Researcher: The target is a bacterial monooxygenase.

Target sequence: MSTPAISADSKVAMVLMKSEEADATIDVLQVDQPDVKIVDRGPYWYLEHPSEIRVDMARVSQEMGGKDITIGQWLVVMTTFVGRAETDDNSFRVTSEMLELNDPVPAAAS

Starting minibinder: MEKLAKKWLKFNQKLNPLVYKMKSKEKAKKIAKKSVKEFMKQFSEEEKKVIDIYAELMMEMIDIYKELNQ

This is the structural model for those sequences.
């Protein structure tokens, strides 16, 4: 197998419009992923990370005093991103795997 | 609004490799603007106001991301 020329410069990014949900997300990420770069751009937060950003709705809800926040509500403020977005009922994740960069499904699982 | 955000997410996901793998910032923004105009045709005037905000932030993202990768 030839070694692909894989760059470590692929990074993910997202924009959150400032809101209660966005501010809570910032607080969550400062604890859960302190390596996420967070930039205050005025009306929105810009976030980036070399490999992934993950947001858990239960954690965001906790930061909002237990107010139930669904993934659908959260997506209203998560306006744009760079990377491959994956959602489930209670989380959002953006990773550096874009279309034409994806490897075949690995044979091993963790 | 949640339905609109989910449609935007899927649209944004499809657009991602076309825009962010393209070297030229100007061509990327041109493709994004054209794609957004087509995407908007299915929505009401009220919904289009929301999408305009999202699209403006996408243009800013293209600028920021391309600057960081120079």
């Amino acid at each position: 197998m030839s070694t692909p020329a894989i760059s470590a410069d692929s990074k993910v990014a997202m924009v959150l419009m400032k809101s209660e949900e966005a501010d809570a997300t910032i607080d969550v990420l400062q604890v859960d992923q302190p390596d996420v770069k967070i930039v205050d751009r005025g009306p929105y937060w810009y976030l980036e990370h070399p490999s992934e950003i993950r947001v858990d709705m239960a954690r965001v809800s906790q930061e909002m005093g237990g107010k139930d926040i669904t993934i659908g509500q959260w997506l209203v403020v998560m306006t744009t991103f760079v990377g491959r977005a994956e959602t489930d009922d209670n989380s959002f994740r953006v990773t550096s795997e874009m279309l034409e960069l994806n490897d075949p499904v690995p044979a091993a699982a963790s | 609004m949640e339905k609109l955000a989910k449609k935007w997410l899927k649209f944004n996901q499809k657009l991602n490799p076309l825009v962010y793998k393209m070297k030229s910032k100007e061509k990327a923004k041109k493709i994004a603007k054209k794609s957004v105009k087509e995407f908007m045709k299915q929505f009401s005037e009220e919904e289009k106001k929301v999408i305009d905000i999202y699209a403006e932030l996408m243009m800013e993202m293209i600028d920021i991301y391309k600057e960081l990768n120079q």

Modeller: All the structures and binding outcomes here are computational predictions, and none has been measured.

Researcher: How would you describe the impact of the binder substitutions Ala5Ile, Gln13Ile, Met61Phe and Tyr65Glu on binding?

Modeller: Strongly negative, by prediction. Gln13 originally hydrogen-bonds to the backbone of target Gly83 and Ala85, which isoleucine's side chain cannot do. But this design has no reliable modelled placement, so contacts cannot identify a culprit.

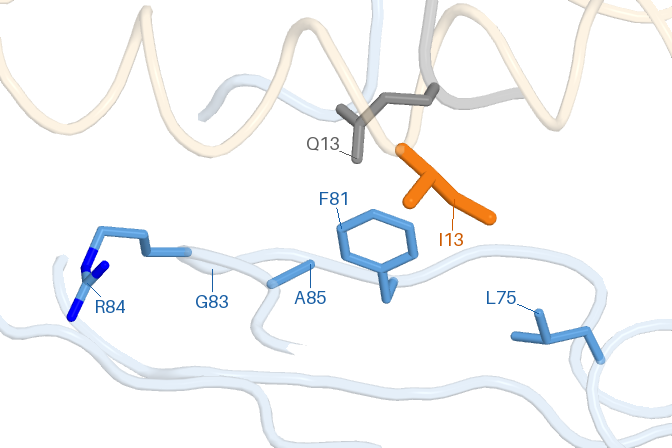
Gln13Ile, with the old side chain gray, the new one orange, and target residues including Phe81, Gly83 and Ala85 blue. Throughout, dashed lines are the polar contacts of just the one model drawn; the text goes by what most predictions agree on, which may be fewer bonds.

Researcher: How does the Tyr54Lys, Leu57Gly and Met61Leu design stack up against the start?

Modeller: Roughly level in predicted binding, so the start stays. In helix 3, Lys54 hydrogen-bonds to the backbone of target Leu75, Val76 and Met78, where tyrosine bonds only to Val76. Gly57 gives up leucine's packing, so gains and losses may cancel.

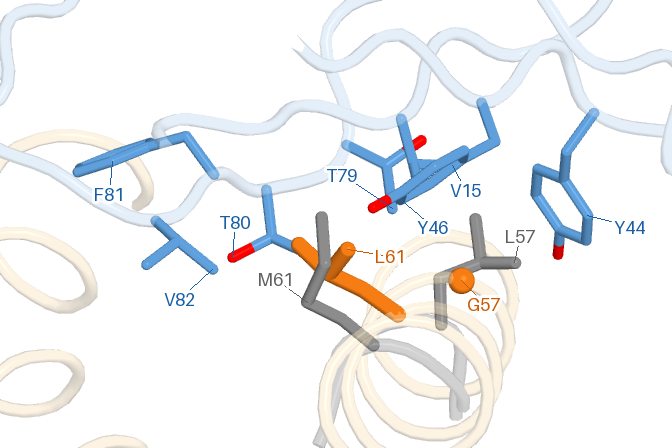
Met61Leu and Leu57Gly with target Val15, Tyr44, Tyr46 and Thr79.

Researcher: Would I regret ordering Leu57Met, Glu60Val and Met61Ile?

Modeller: Not really; predicted binding is about unchanged, and they aren't kept. Met57 and Ile61 preserve most of the hydrophobic packing, while Val60 trades a hydrogen bond to target Tyr44 for nonpolar contact.

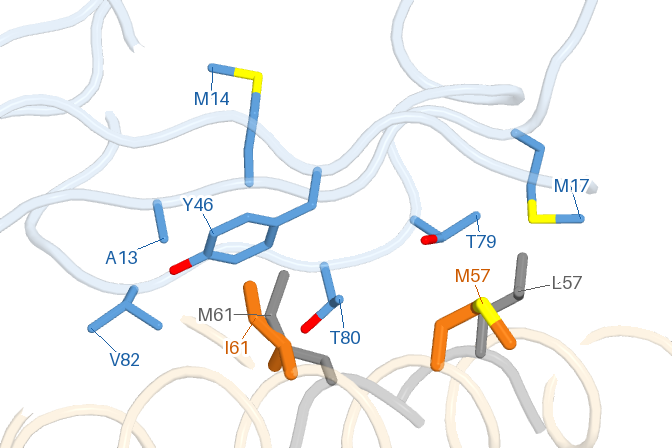
Met61Ile and Leu57Met with target Ala13, Met17, Tyr46 and Thr79.

Researcher: What impact do Met1Val, Met58Tyr and Leu68Ile have?

Modeller: Negative, the predictions say. Val1 and Tyr58 settle against target Val76 and Thr80, and Ile68 keeps leucine's contact with target Tyr46. However, binder Gln13 loses its contacts with target Phe81, Gly83 and Arg84, which may contribute.

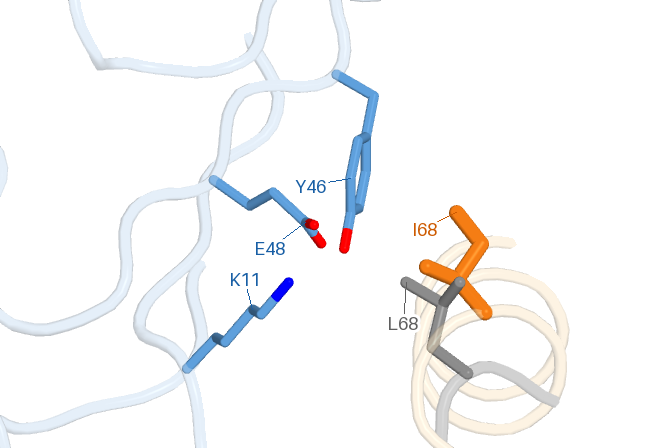
Leu68Ile with target Lys11, Tyr46 and Glu48.

Researcher: How does the Gln13Met, Asn16His and Lys21Asn design compare with the start?

Modeller: Far behind it in predicted binding. In helix 1, Met13 loses glutamine's hydrogen bonds to the target backbone, and His16 keeps the bond to target Phe81 but not Gly83. Asn21 loses target Met98. The two original amides may suit this exposed backbone better.

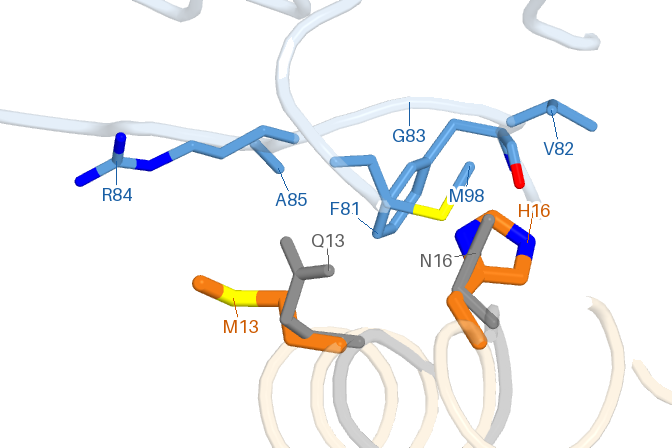
Asn16His and Gln13Met with target Phe81, Gly83, Ala85 and Met98.

Researcher: Is a design with Leu9Ile, Gln13Ile and Leu57Lys something I'd regret ordering?

Modeller: Probably; predicted binding gets much worse. Ile9 retains its packing, but Ile13 forfeits the backbone hydrogen bonds, and binder Asn12 and Asn16 each lose bonding too. Lys57 leaves target Val15 and Tyr44, and its charge may be unwelcome on that hydrophobic surface.

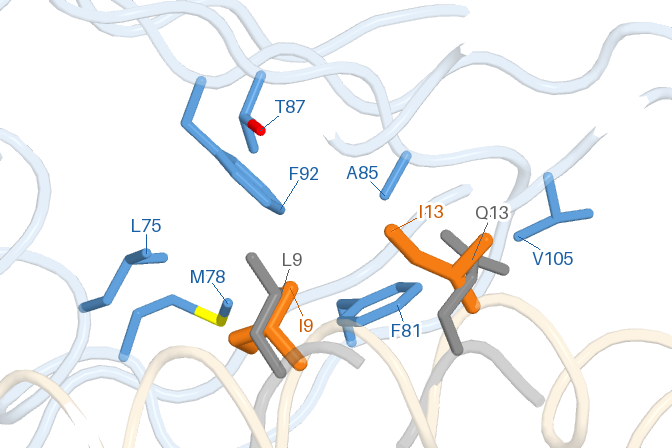
Leu9Ile and Gln13Ile with target Leu75, Met78, Phe81 and Ala85.

Researcher: How would you describe the effect of Leu9Trp, Asn12Ile, Pro17Leu and Lys21Tyr?

Modeller: Negative, as modelled. Trp9 reaches farther than leucine, to target Thr87 and Phe92. Yet Ile12 drops the hydrogen bond to target Thr80, and neither Leu17 nor Tyr21 holds a lasting contact. The added packing apparently cannot compensate.

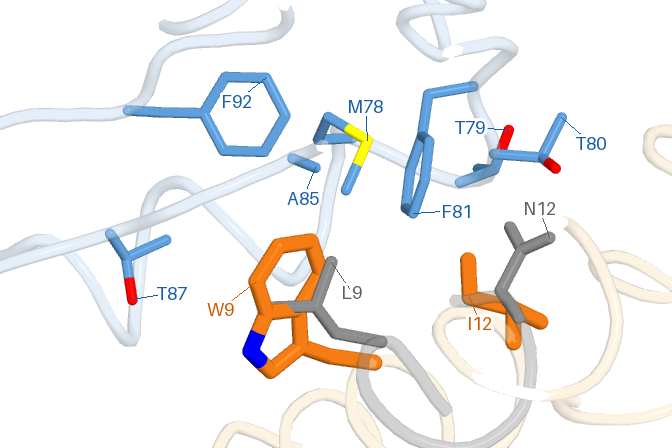
Leu9Trp and Asn12Ile with target Thr80, Phe81, Thr87 and Phe92.

Researcher: Where does the Lys6Arg, Lys30Arg and Met61Leu design stand against the start?

Modeller: Ahead of it in predicted binding, making it the best design so far and the new base. Leu61 exchanges target Ala13 and Met14 for Val15, keeping Tyr46 and Thr80 through Val82. Arg6 now rests on target Leu75, binder Glu2 gains a hydrogen bond to target Gln73's backbone, and Arg30 lies outside the interface. Leucine may fit the hydrophobic patch better, but its contribution isn't isolated.

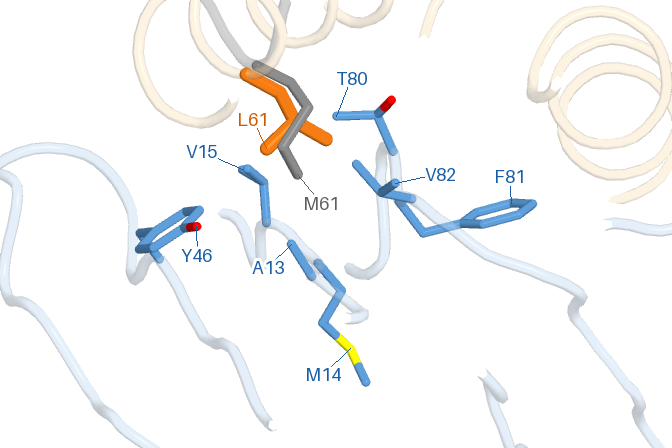
Met61Leu with target Ala13, Val15, Tyr46 and Val82.

Researcher: Would I regret adding Leu9Gly, Ile53Tyr and Leu57Tyr?

Modeller: Probably; computed binding gets worse. Both tyrosines gain packing against target Met17, but Gly9 has no side chain to cover target Leu75 and Phe81 as leucine does. Glycine may also loosen helix 1.

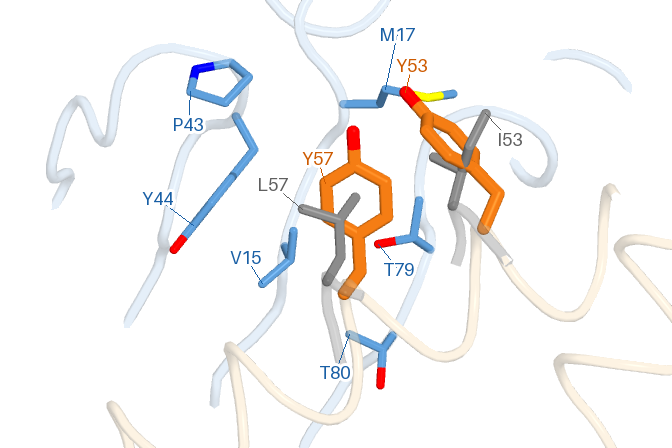
Leu57Tyr and Ile53Tyr with target Val15, Met17, Tyr44 and Thr79.

Researcher: What do Pro17Val, Tyr20Phe, Leu61Phe and Tyr65Phe do to binding?

Modeller: The predicted effect is strongly negative. Phe61 keeps leucine's partners, but Phe65 lacks the hydroxyl that bonds to target Lys11's backbone, and binder Asn12 loses its bond to target Thr80. The larger ring at 61 might disturb the surrounding fit.

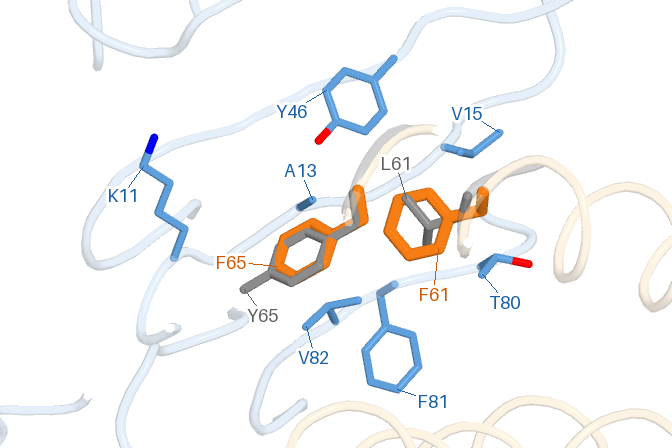
Leu61Phe and Tyr65Phe with target Lys11, Ala13, Tyr46 and Val82.

Researcher: How does the combination of Arg6Val, Tyr20Leu and Leu61Tyr stack up against the best design so far?

Modeller: Far behind it, by prediction. No dependable bound arrangement emerges, so the new contacts are unknown. Leu61 sits among target Val15, Tyr46 and Val82, where tyrosine may be too bulky, though the other substitutions could matter too.

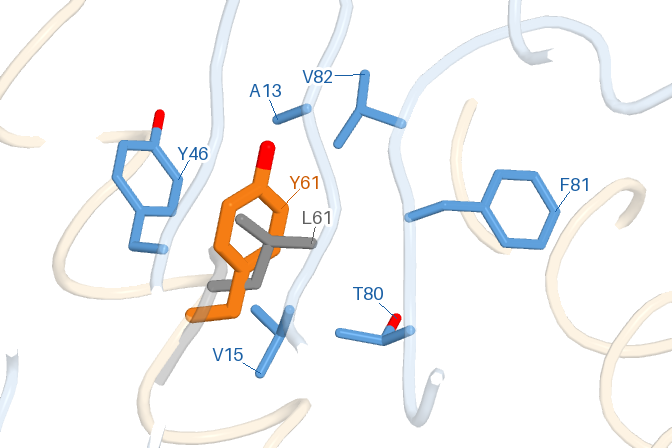
Leu61Tyr with target Val15, Tyr46, Phe81 and Val82.

Researcher: Would ordering Tyr20Glu, Leu57Phe and Tyr65Trp leave me with regrets?

Modeller: Probably; binding is expected to weaken. Glu20 gains a salt bridge with target Arg84, and Phe57 adds target Met17. Meanwhile Trp65 loses the backbone bond to target Lys11, and Glu20 takes over binder Asn16's bond to target Gly83. These exchanges don't clearly explain the decline.

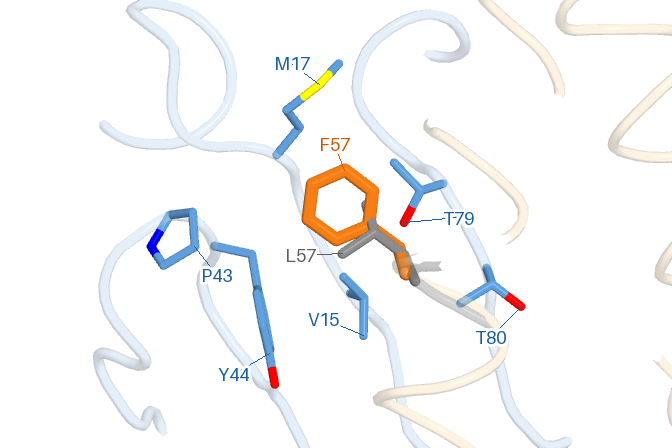
Leu57Phe with target Val15, Met17, Tyr44 and Thr79.

Researcher: How would you describe the impact of Ile31Leu, Tyr54Lys and Leu68Gln?

Modeller: Positive, by prediction, and all three carry forward. Lys54 again extends tyrosine's backbone bonding to include target Leu75 and Met78 alongside Val76; its amine plausibly suits the free carbonyls where that target helix ends. Gln68 replaces leucine's packing with hydrogen bonds to target Lys11 and Tyr46. Leu31 makes no persistent contact.

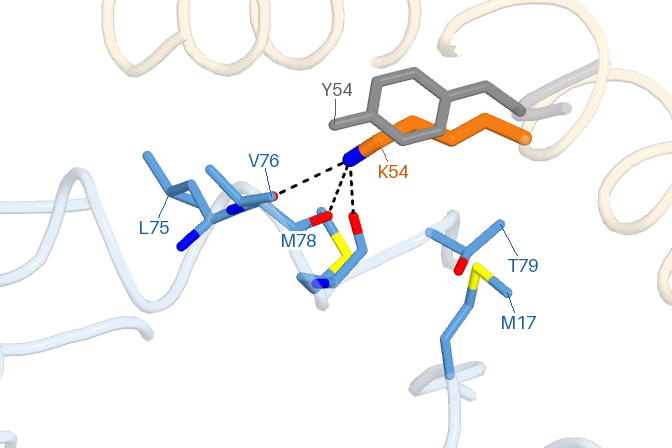
Tyr54Lys with target Leu75, Val76, Met78 and Thr79.

Researcher: How does the Lys33Arg, Val50Leu and Glu60Leu design compare with that one?

Modeller: Roughly level in computed binding, so it isn't adopted. Leu60 lies against target Tyr44 without glutamate's hydrogen bond, suggesting that bond is dispensable. Leu50 only grazes the target, and Arg33 stays off the interface.

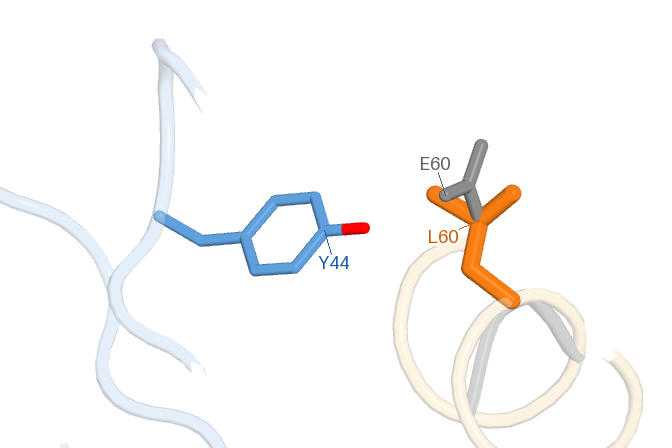
Glu60Leu with target Tyr44.

Researcher: Would I regret ordering Val50Leu, Ile53Lys, Glu56Gly and Lys66Tyr?

Modeller: No, predicted binding improves, and this becomes the best design so far. Leu50 now brushes target Met17 and Val76, Lys53 skims Met17 as isoleucine does, and Gly56 and Tyr66 have no stable partners. Binder Lys54 gains packing against target Met17, while binder Tyr65 and Gln68 lose target Lys11. The contacts leave the gain largely unexplained.

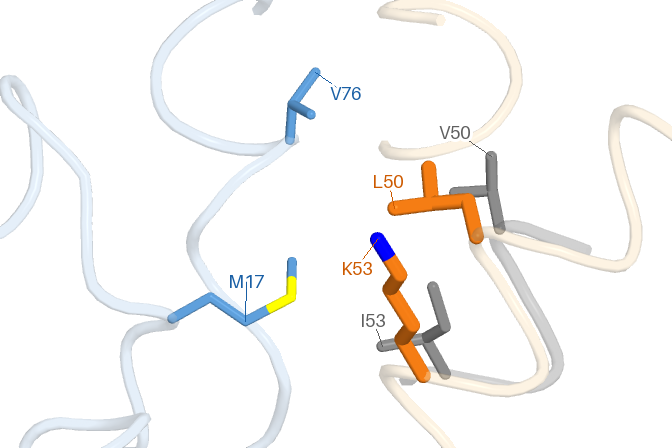
Ile53Lys and Val50Leu with target Met17 and Val76.

Researcher: What is the impact of Lys54Arg, Leu57Val and Glu60Lys?

Modeller: Strongly negative, as computed. Arg54 loses the backbone bond to target Leu75, the shorter Val57 no longer reaches target Met17 or Tyr44, and Lys60 hardly meets that tyrosine. Together they probably loosen helix 3's hold.

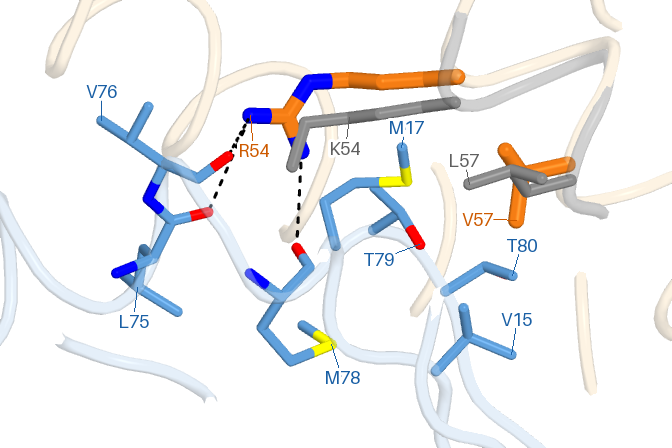
Lys54Arg and Leu57Val with target Val15, Met17, Leu75 and Thr79.

Researcher: Where do Glu2His, Lys14Ile, Asn16Phe and Leu61Tyr leave us against the best design so far?

Modeller: Far behind it in predicted binding. Phe16 offers only packing where asparagine hydrogen-bonds to target Thr80 and Phe81. Tyr61 loses contact with those same residues, and binder Glu60 leaves target Tyr44. The two rings may keep the helices from seating closely.

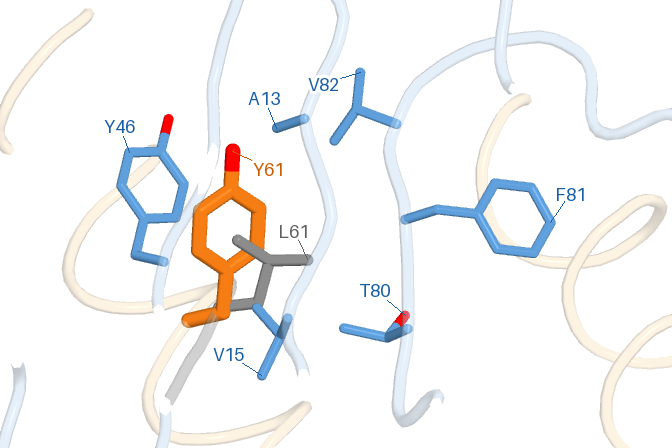
Leu61Tyr with target Val15, Tyr46, Thr80 and Phe81.

Researcher: Is the Arg6Lys, Lys27Glu and Leu61Gln design one I'd regret ordering?

Modeller: Probably; modelled binding gets worse. Gln61 loses leucine's packing against target Val15, Tyr46 and Phe81. Binder positions 6 and 27 have little or no contact either way, so a polar amide in this hydrophobic patch is the likeliest cause.

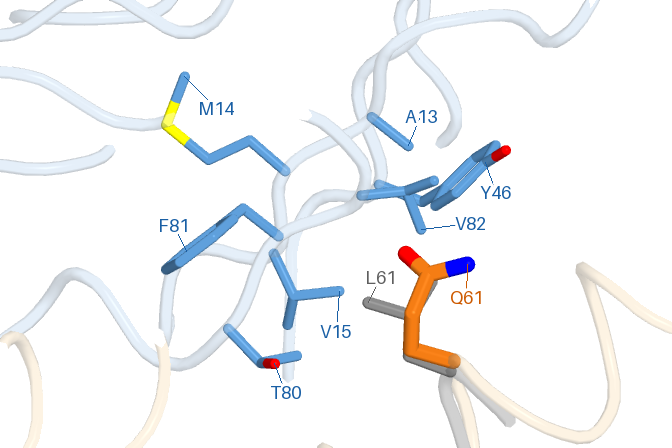
Leu61Gln with target Val15, Tyr46, Phe81 and Val82.

Researcher: Which design is best overall?

Modeller: The one carrying Lys6Arg, Lys30Arg, Ile31Leu, Val50Leu, Ile53Lys, Tyr54Lys, Glu56Gly, Met61Leu, Lys66Tyr and Leu68Gln. It is predicted to bind far better than the start, with a confidently modelled interface.

Its sequence: MEKLARKWLKFNQKLNPLVYKMKSKEKAKRLAKKSVKEFMKQFSEEEKKLIDKKAGLMMELIDIYYEQNQ

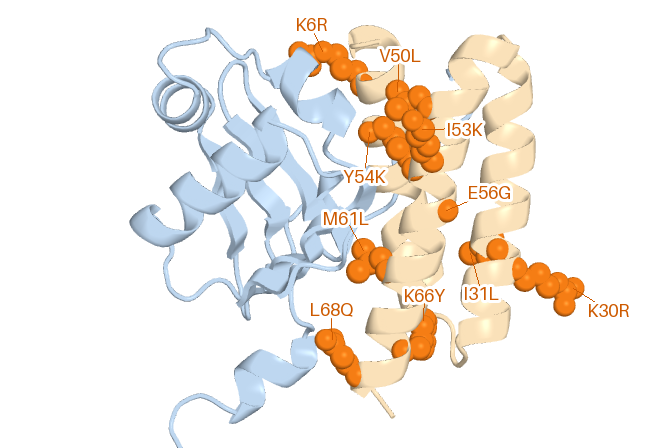
The whole final complex, with the target pale blue, the binder pale orange and side chains that differ from the start as orange spheres.

Researcher: What does this target want from a binder?

Modeller: The predictions favor moderately sized hydrophobic side chains flanked by hydrogen bonds to the target backbone, though substitutions come in groups, so each preference is an inference. On binder helix 1, that means Leu9 against target Leu75 and Phe81, with the amides Asn12, Gln13 and Asn16 bonding along target Thr80 to Ala85.

On binder helix 3, they favor Lys54 at the backbone of target Leu75, Val76 and Met78, Leu57 against target Val15, Met17 and Tyr44, and Leu61 among target Val15, Tyr46 and Thr80 to Val82. Binder Gln68 supplies hydrogen bonds to target Tyr46 and Glu48, while position 60 tolerates glutamate, valine or leucine.

They disfavor designs with an aromatic ring or glutamine at binder position 61, a ring, lysine or valine at 57, glycine at 9, or replacements for the helix 1 amides, even when these bring extra packing.